User: What surface does this nanobody cover on its target, a carboxymuconolactone decarboxylase family protein from Geobacter sp. FeAm09?

Target: MLPEQQQKAFGEFYDTVRENRILDPKTTLLLHLGAAMAFGCSPCMEYYLGQVEGAGITAEEIGAVQGVVMAVAAGKVNAQLGEVQRRMRKERKASMNETLT

Starting nanobody: QVQLQESGGGLVQAGGSLRLSCAASGNLDNIFLTGWYRQAPGKEREFVAGIFSDGSTNYADSVKGRFTISRDNAKNTVYLQMNSLKPEDTAVYYCAVIKLPRGKPGEYYLYWGQGTQVTVSS

The two are predicted to dock like this:
């Protein structure tokens, strides 16, 4: 548990993020839900879903948020594999050069 | 900790109008959303319209263009203007408030009114 002063500071930070006055409340709430999905935080998802459903956000809108998170997760896998394959090709090439010297 | 009193329900002919009121009292700090919900016999309660703390609004597709939610902060009252009423709008209409307490991530509170009957005859 955070020390009392840090816990207060965290609460104040959270309040300003939630009430950022830049994005509308519906957009902010959907972003919080999407972030909860991306980080795999079930307590966070329960918390935000209660507010989402109370605000009349539809199952279709929730599904769209889920789709965005899934698309990013899928893209991460593709990028990771490509980077590993490129690194392995470079290491194989470097090993061949060492052998010729 | 929040009391909500709905009024303005009644019987109206199809195509008519009604204005519902939701007067709030008690501890009104940190209201995130005030909303209208309705429940017809044999159906689940459904969202109708909501107004967020910043004044922005959200509407169910079935009422868009016909219903308008508004707020009078001086009276702590939220209104639902219902125009072009249809028999399928017949329901008990409930007012509700979602509060998000400051400095308490992970907490929210939901408060309900007792409801007001709206009946739309064909």
């Amino acid at each position: 548990m955070l020390p009392e002063q840090q816990q207060k500071a965290f609460g104040e930070f959270y309040d300003t993020v939630r009430e950022n006055r830049i994005l509308d409340p519906k957009t902010t709430l959907l972003l919080h839900l999407g972030a909860a999905m991306a980080f795999g935080c079930s307590p966070c998802m329960e918390y935000y879903l209660g507010q989402v459903e109370g605000a009349g956000i539809t199952a279709e809108e929730i599904g769209a948020v889920q789709g965005v998170v899934m698309a990013v997760a899928a893209g991460k896998v593709n990028a990771q594999l490509g980077e590993v394959q490129r690194r392995m090709r470079k290491e194989r090439k470097a090993s061949m050069n060492e052998t010729l010297t | 900790q929040v009391q909500l009193q709905e009024s303005g329900g009644g019987l109206v002919q199809a195509g008519g109008s009604l204005r519902l009121s939701c007067a709030a009292s008690g501890n009104l700090d940190n209201i995130f959303l005030t909303g209208w919900y309705r429940q017809a016999p044999g159906k689940e309660r459904e969202f109708v319209a909501g107004i967020f703390s910043d004044g922005s609004t959200n509407y169910a597709d079935s009422v868009k263009g016909r219903f308008t939610i508004s707020r009078d902060n001086a009276k702590n009252t939220v209104y639902l203007q219902m125009n072009s009423l249809k028999p399928e709008d017949t329901a008990v209409y409930y007012c509700a408030v979602i509060k998000l307490p400051r400095g308490k991530p992970g907490e929210y509170y939901l408060y309900w009114g007792q409801g007001t009957q709206v009946t739309v005859s064909s």

Model: A largely helical one, with each chain numbered sequentially rather than by antibody convention. CDR3 lies along the target's F10–E19 and Y47–Q51 stretches, while CDR1, CDR2 and the framework cover its P25, K26, L29 and G54–G56. Every structure and binding effect here is a computational judgment, not a measurement.

User: Should I expect the binder swaps L33→F and D54→F to leave binding intact, or change it?

Model: Leave it intact, by prediction. F33 rests on target A55 as leucine does, and F54 reaches beyond target P25 to E19 and R21. The extra contact brings no clear benefit, so the starting sequence remains the working design.

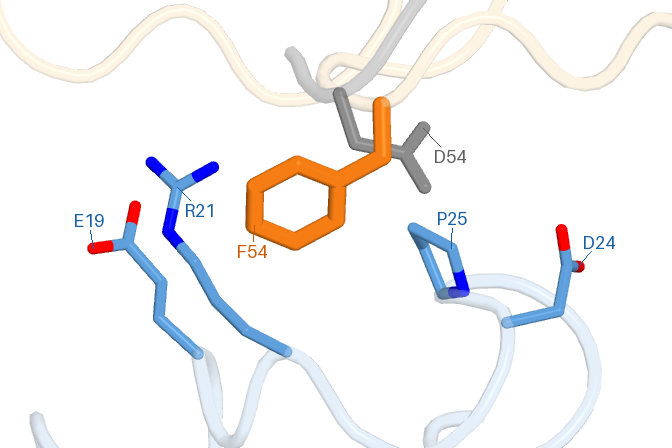
Binder D54→F near target E19, R21, D24 and P25, with the old side chain gray, the new one orange and target residues blue. Throughout, dashed lines are the polar contacts of just the one model drawn; a bond that most other predictions lack is treated as absent in the text.

User: Is the variant with D54→E and L100→I a stronger binder?

Model: Yes, it is predicted to be stronger and becomes the working design. E54 still lies against target P25. I100 stays against target R18 but lacks leucine's backbone hydrogen bond to it and its contact with target Q51. These contacts don't explain the gain.

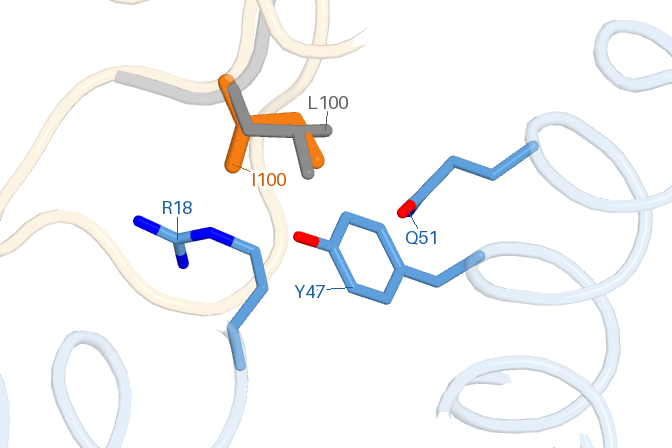
Binder L100→I beside target R18, Y47 and Q51.

User: Gain, loss or no change from L33→A with Y108→D?

Model: A large predicted loss, with no reliable placement of the binder. In the working design, L33 covers target A55, and Y108 lies across target Y47, G50 and Q51. Both replacements are smaller, so lost packing is a plausible cause.

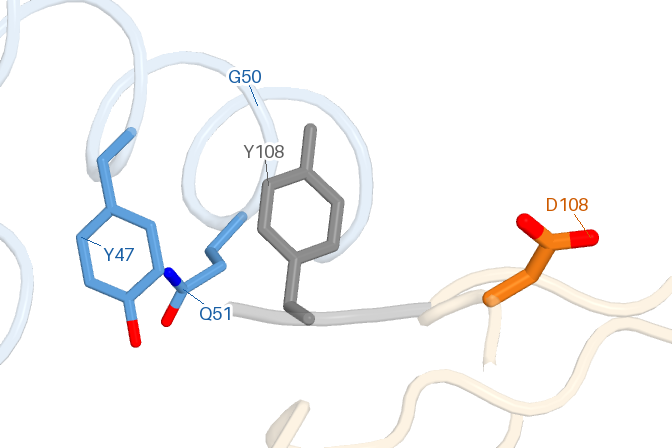
Binder Y108→D near target Y47, G50 and Q51, with the variant overlaid on the earlier pose.

User: Is the variant with E54→Y and S56→R a poorer binder than the working design?

Model: Yes, far poorer in the model. Y54 extends from target P25 to E19 and R21, and R56 forms a salt bridge with target D24, which serine only grazes. Binder F32 meanwhile leaves target P25, though that hardly explains so large a drop.

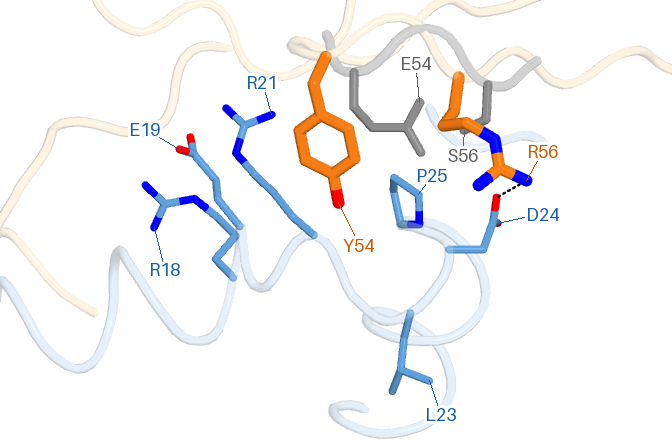
Binder E54→Y and S56→R near target E19, R21, D24 and P25.

User: I need a binder at least as good as the working design. Does F32→Y with P101→V clear that bar?

Model: No, it is predicted to fall far short. Y32 keeps target L29 but trades P25 for R18, and V101, like proline, scarcely meets the target. Binder P105 loses target F10 and G11, suggesting that CDR3 sits less well, perhaps for want of proline's rigidity at 101.

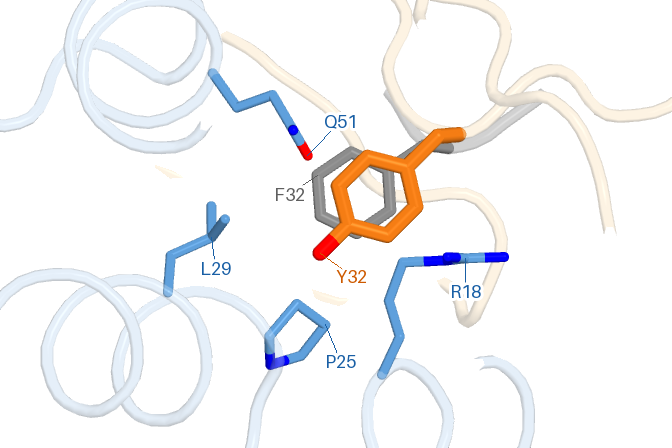
Binder F32→Y among target R18, P25, L29 and Q51.

User: Tell me if Y108→Q with L110→R compromises binding.

Model: It doesn't; predicted binding strengthens, and this becomes the working design. Q108 gives up tyrosine's contact with target G50 but hydrogen-bonds to target Q51 and the backbone of Y47. R110 bonds to the target's G50 backbone, where leucine makes no lasting contact. This patch seems to suit hydrogen-bonding side chains, though either swap could be responsible.

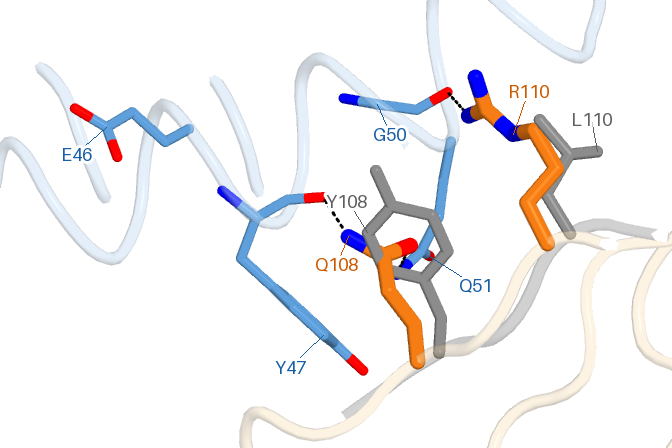
Binder Y108→Q and L110→R beside target E46, Y47, G50 and Q51.

User: Would N58→Q with R102→D change binding?

Model: Yes, much for the worse by prediction, and no dependable pose emerges. N58 normally hydrogen-bonds to the target's A55 backbone, and R102 pairs with target D15 and E19. Aspartate would probably repel those acids, and the longer glutamine may fit the backbone less well.

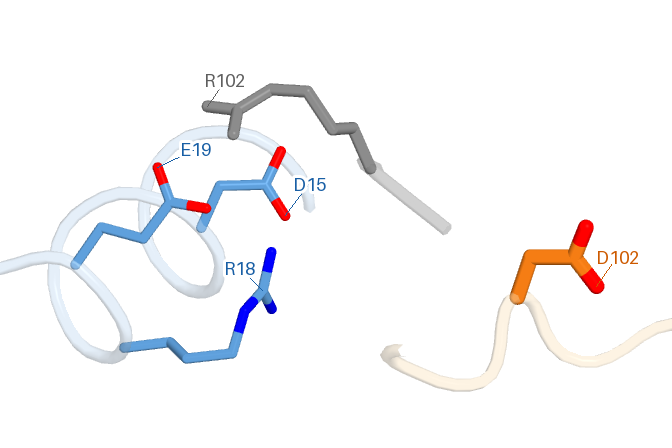
Binder R102→D near target D15, R18 and E19, with the variant overlaid on the earlier pose.

User: Do E54→N and I100→P make a stronger binder?

Model: No, a far weaker one is expected, and its position is uncertain. The original side chains rest on target P25 and R18, respectively. Proline may distort CDR3, but its effect can't be separated from losing the charge at binder position 54.

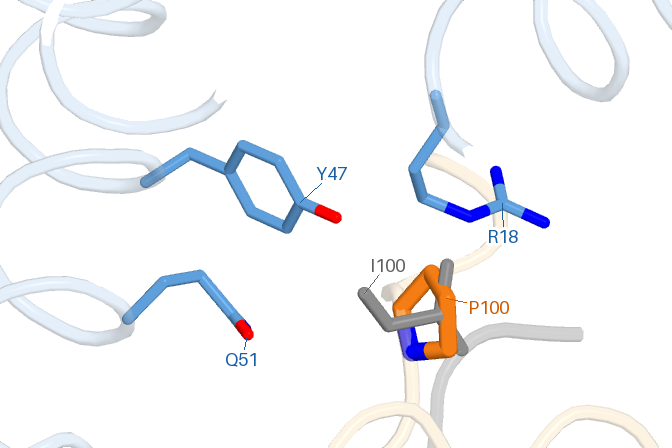
Binder I100→P near target R18, Y47 and Q51.

User: Gain, loss or no change from R102→K with Q108→Y?

Model: A large computed loss. K102 keeps the salt bridge to target E19 but not to D15. Y108 regains target G50 while forfeiting glutamine's hydrogen bonds to target Y47 and Q51. Keeping the charge and restoring the ring apparently don't make up for those polar contacts.

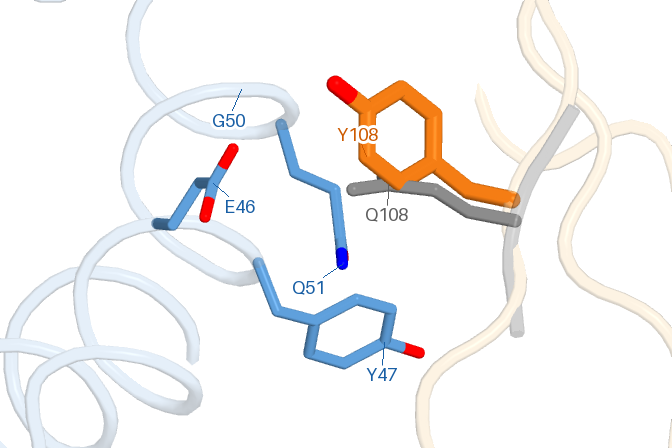
Binder Q108→Y beside target E46, Y47, G50 and Q51.

User: Is the variant with G103→P and G106→W a poorer binder?

Model: Yes, it is predicted to be much poorer. G103's backbone hydrogen bond to target D15 disappears, and proline has no amide hydrogen to donate. G106 brushes target Y47, whereas tryptophan finds no stable partner. Binder P101 now meets target Y47 and Q51, suggesting a rearranged loop.

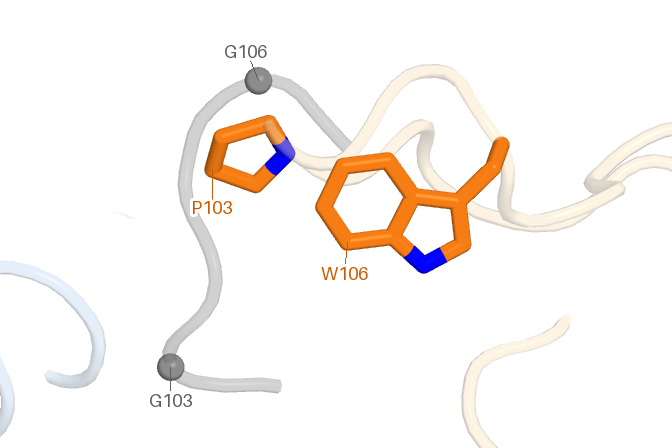
Binder G103→P and G106→W, with the old binder overlaid on the new pose and no target residue near enough to draw.

User: Does L33→F with K99→D at least match the working design?

Model: Yes, it surpasses it in the prediction and takes over as the working design. F33 keeps target A55 but drops G54, and neither residue at 99 holds onto the target. Binder F52 gains target K26 and binder I98 gains target G54, while R102 loses its salt bridge to target D15. Since L33→F also appears in a neutral variant, D99 may help indirectly, but nothing isolates it.

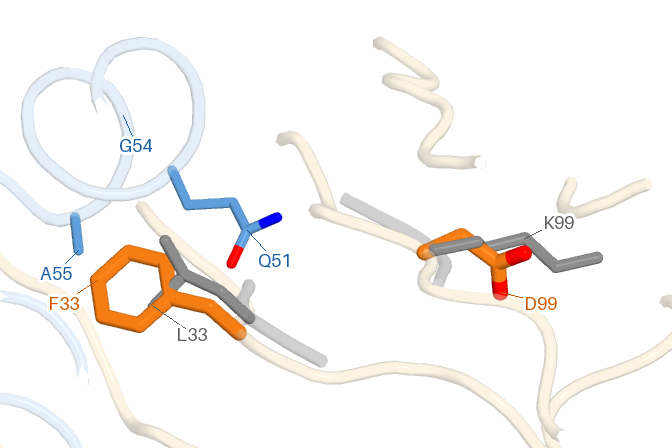
Binder L33→F and K99→D, with target Q51, G54 and A55.

User: Tell me if F32→D with E54→I compromises binding.

Model: Yes, predicted binding is compromised. I54 touches target P25 as glutamate does. D32 forms a salt bridge with target R18, but loses the ring's packing on R18 and L29 and sits near the like-charged target E19. That may be a poor trade for a nonpolar contact.

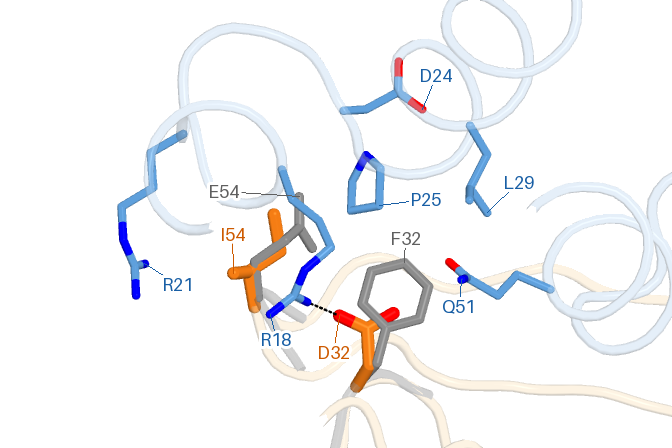
Binder F32→D and E54→I near target R18, P25 and L29.

User: What should I expect from F33→K with I100→T?

Model: A sharp drop in predicted binding, with no trustworthy pose. F33 covers target A55, and I100 packs against target R18 and Q51. Putting a charge and a small polar group at these packing positions probably suits them poorly.

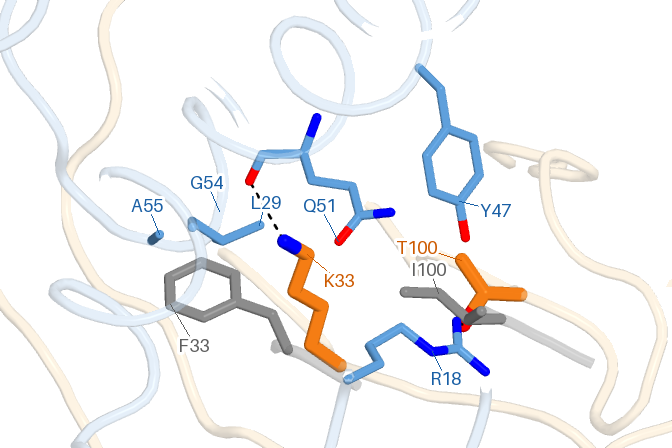
Binder F33→K and I100→T near target R18, Q51, G54 and A55.

User: Is the variant with I100→L and R102→G stronger?

Model: No, it is modelled as far weaker. L100 keeps target R18 but loses Q51. G102 only skims target D15 and cannot form arginine's salt bridge to target E19. Leucine at 100 is workable in the starting design, so I suspect the missing arginine more.

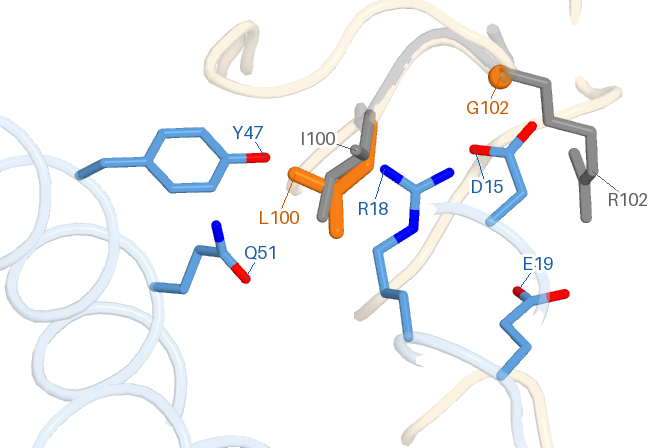
Binder I100→L and R102→G near target D15, R18, E19 and Q51.

User: Gain, loss or no change from I100→Y with G103→S?

Model: A large loss is predicted. Y100 keeps target R18, reaches E19 and hydrogen-bonds to Q51, but S103 lacks glycine's bond to target D15. Binder F32 also leaves target R18 and L29. The bulkier ring may displace its neighbors, or the loop may need glycine's flexibility.

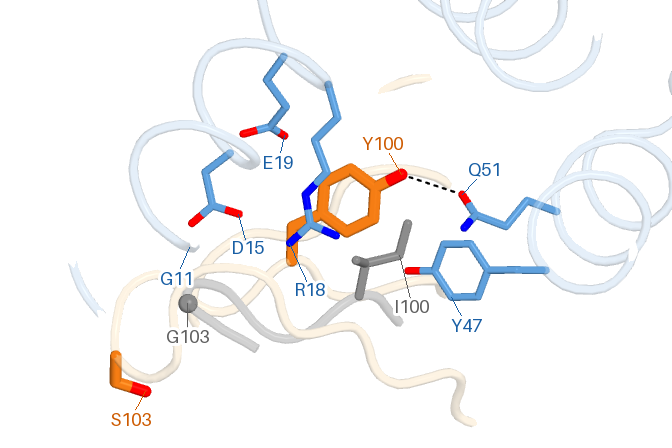
Binder I100→Y and G103→S near target D15, R18, E19 and Q51.

User: Is the variant with F52→L and E107→Y a poorer binder?

Model: Yes, far poorer by prediction. Y107 preserves glutamate's backbone hydrogen bond to target Y47. F52 spans target P25, K26, L29 and A55, whereas leucine reaches only P25 and G54, and binder Y37 loses its hydrogen bond to the target's G54 backbone. The broad ring seems to fill this surface better.

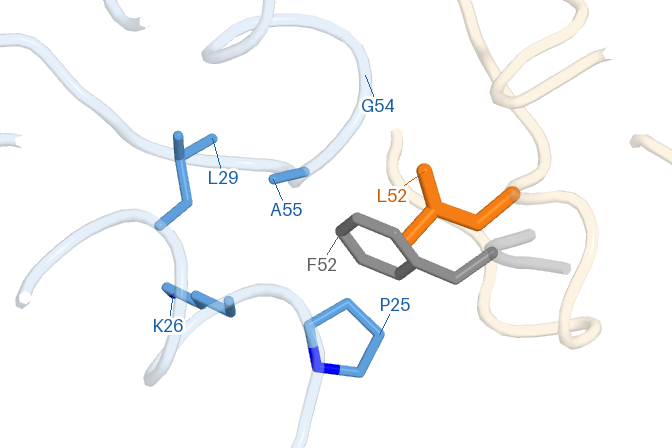
Binder F52→L among target P25, K26, L29, G54 and A55.

User: Does I100→M with G103→P bind at least as well as the working design?

Model: No, its predicted binding falls far short. The binder shifts, with M100 adding target Y47 and Y48 to its contacts and making a backbone hydrogen bond to target R18. P103 lies against target Y14 and Y47 instead of bonding to D15, and binder R102 also leaves that aspartate. The new packing apparently doesn't replace the hold on D15.

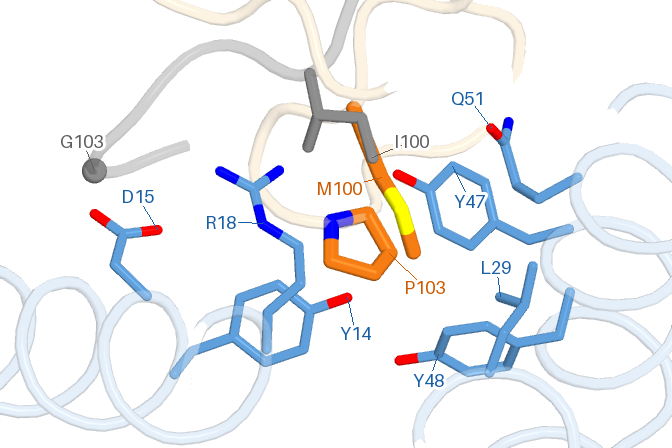
Binder I100→M and G103→P near target Y14, D15, R18, Y47, Y48 and Q51.

User: Which design is best overall?

Model: The one carrying L33→F, D54→E, K99→D, L100→I, Y108→Q and L110→R. Its interface is confidently modelled, and its predicted binding is far better than the start's.

Final nanobody: QVQLQESGGGLVQAGGSLRLSCAASGNLDNIFFTGWYRQAPGKEREFVAGIFSEGSTNYADSVKGRFTISRDNAKNTVYLQMNSLKPEDTAVYYCAVIDIPRGKPGEQYRYWGQGTQVTVSS

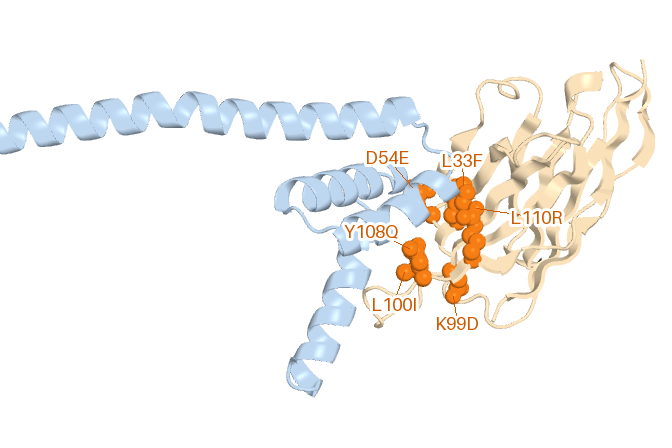
The whole final complex, with the target pale blue, the binder pale orange and the changed side chains as orange spheres.

User: What does this target want from a binder?

Model: Since the swaps come in pairs, individual preferences are inferences. The predictions favor nonpolar packing from the binder's F32 and F52 around target L29, F33 and F47 on target A55, I100 against target R18 and Q51, and P105 on target F10, G11 and Y14.

They also favor well-placed polar groups: binder R102 by the target's acidic D15 and E19, G103 bonding to D15 through its backbone, and Q108 bonding to target Y47 and Q51. Binder Y37 and N58 hold the target's G54–G56 backbone. The binder's E54, D99 and R110 arrive in improving variants, but their roles are less clear.

The predictions argue against replacing binder R102 or G103, shrinking F52, or putting small or charged residues at the packing positions. Extra contacts or a new salt bridge are not enough on their own to improve predicted binding.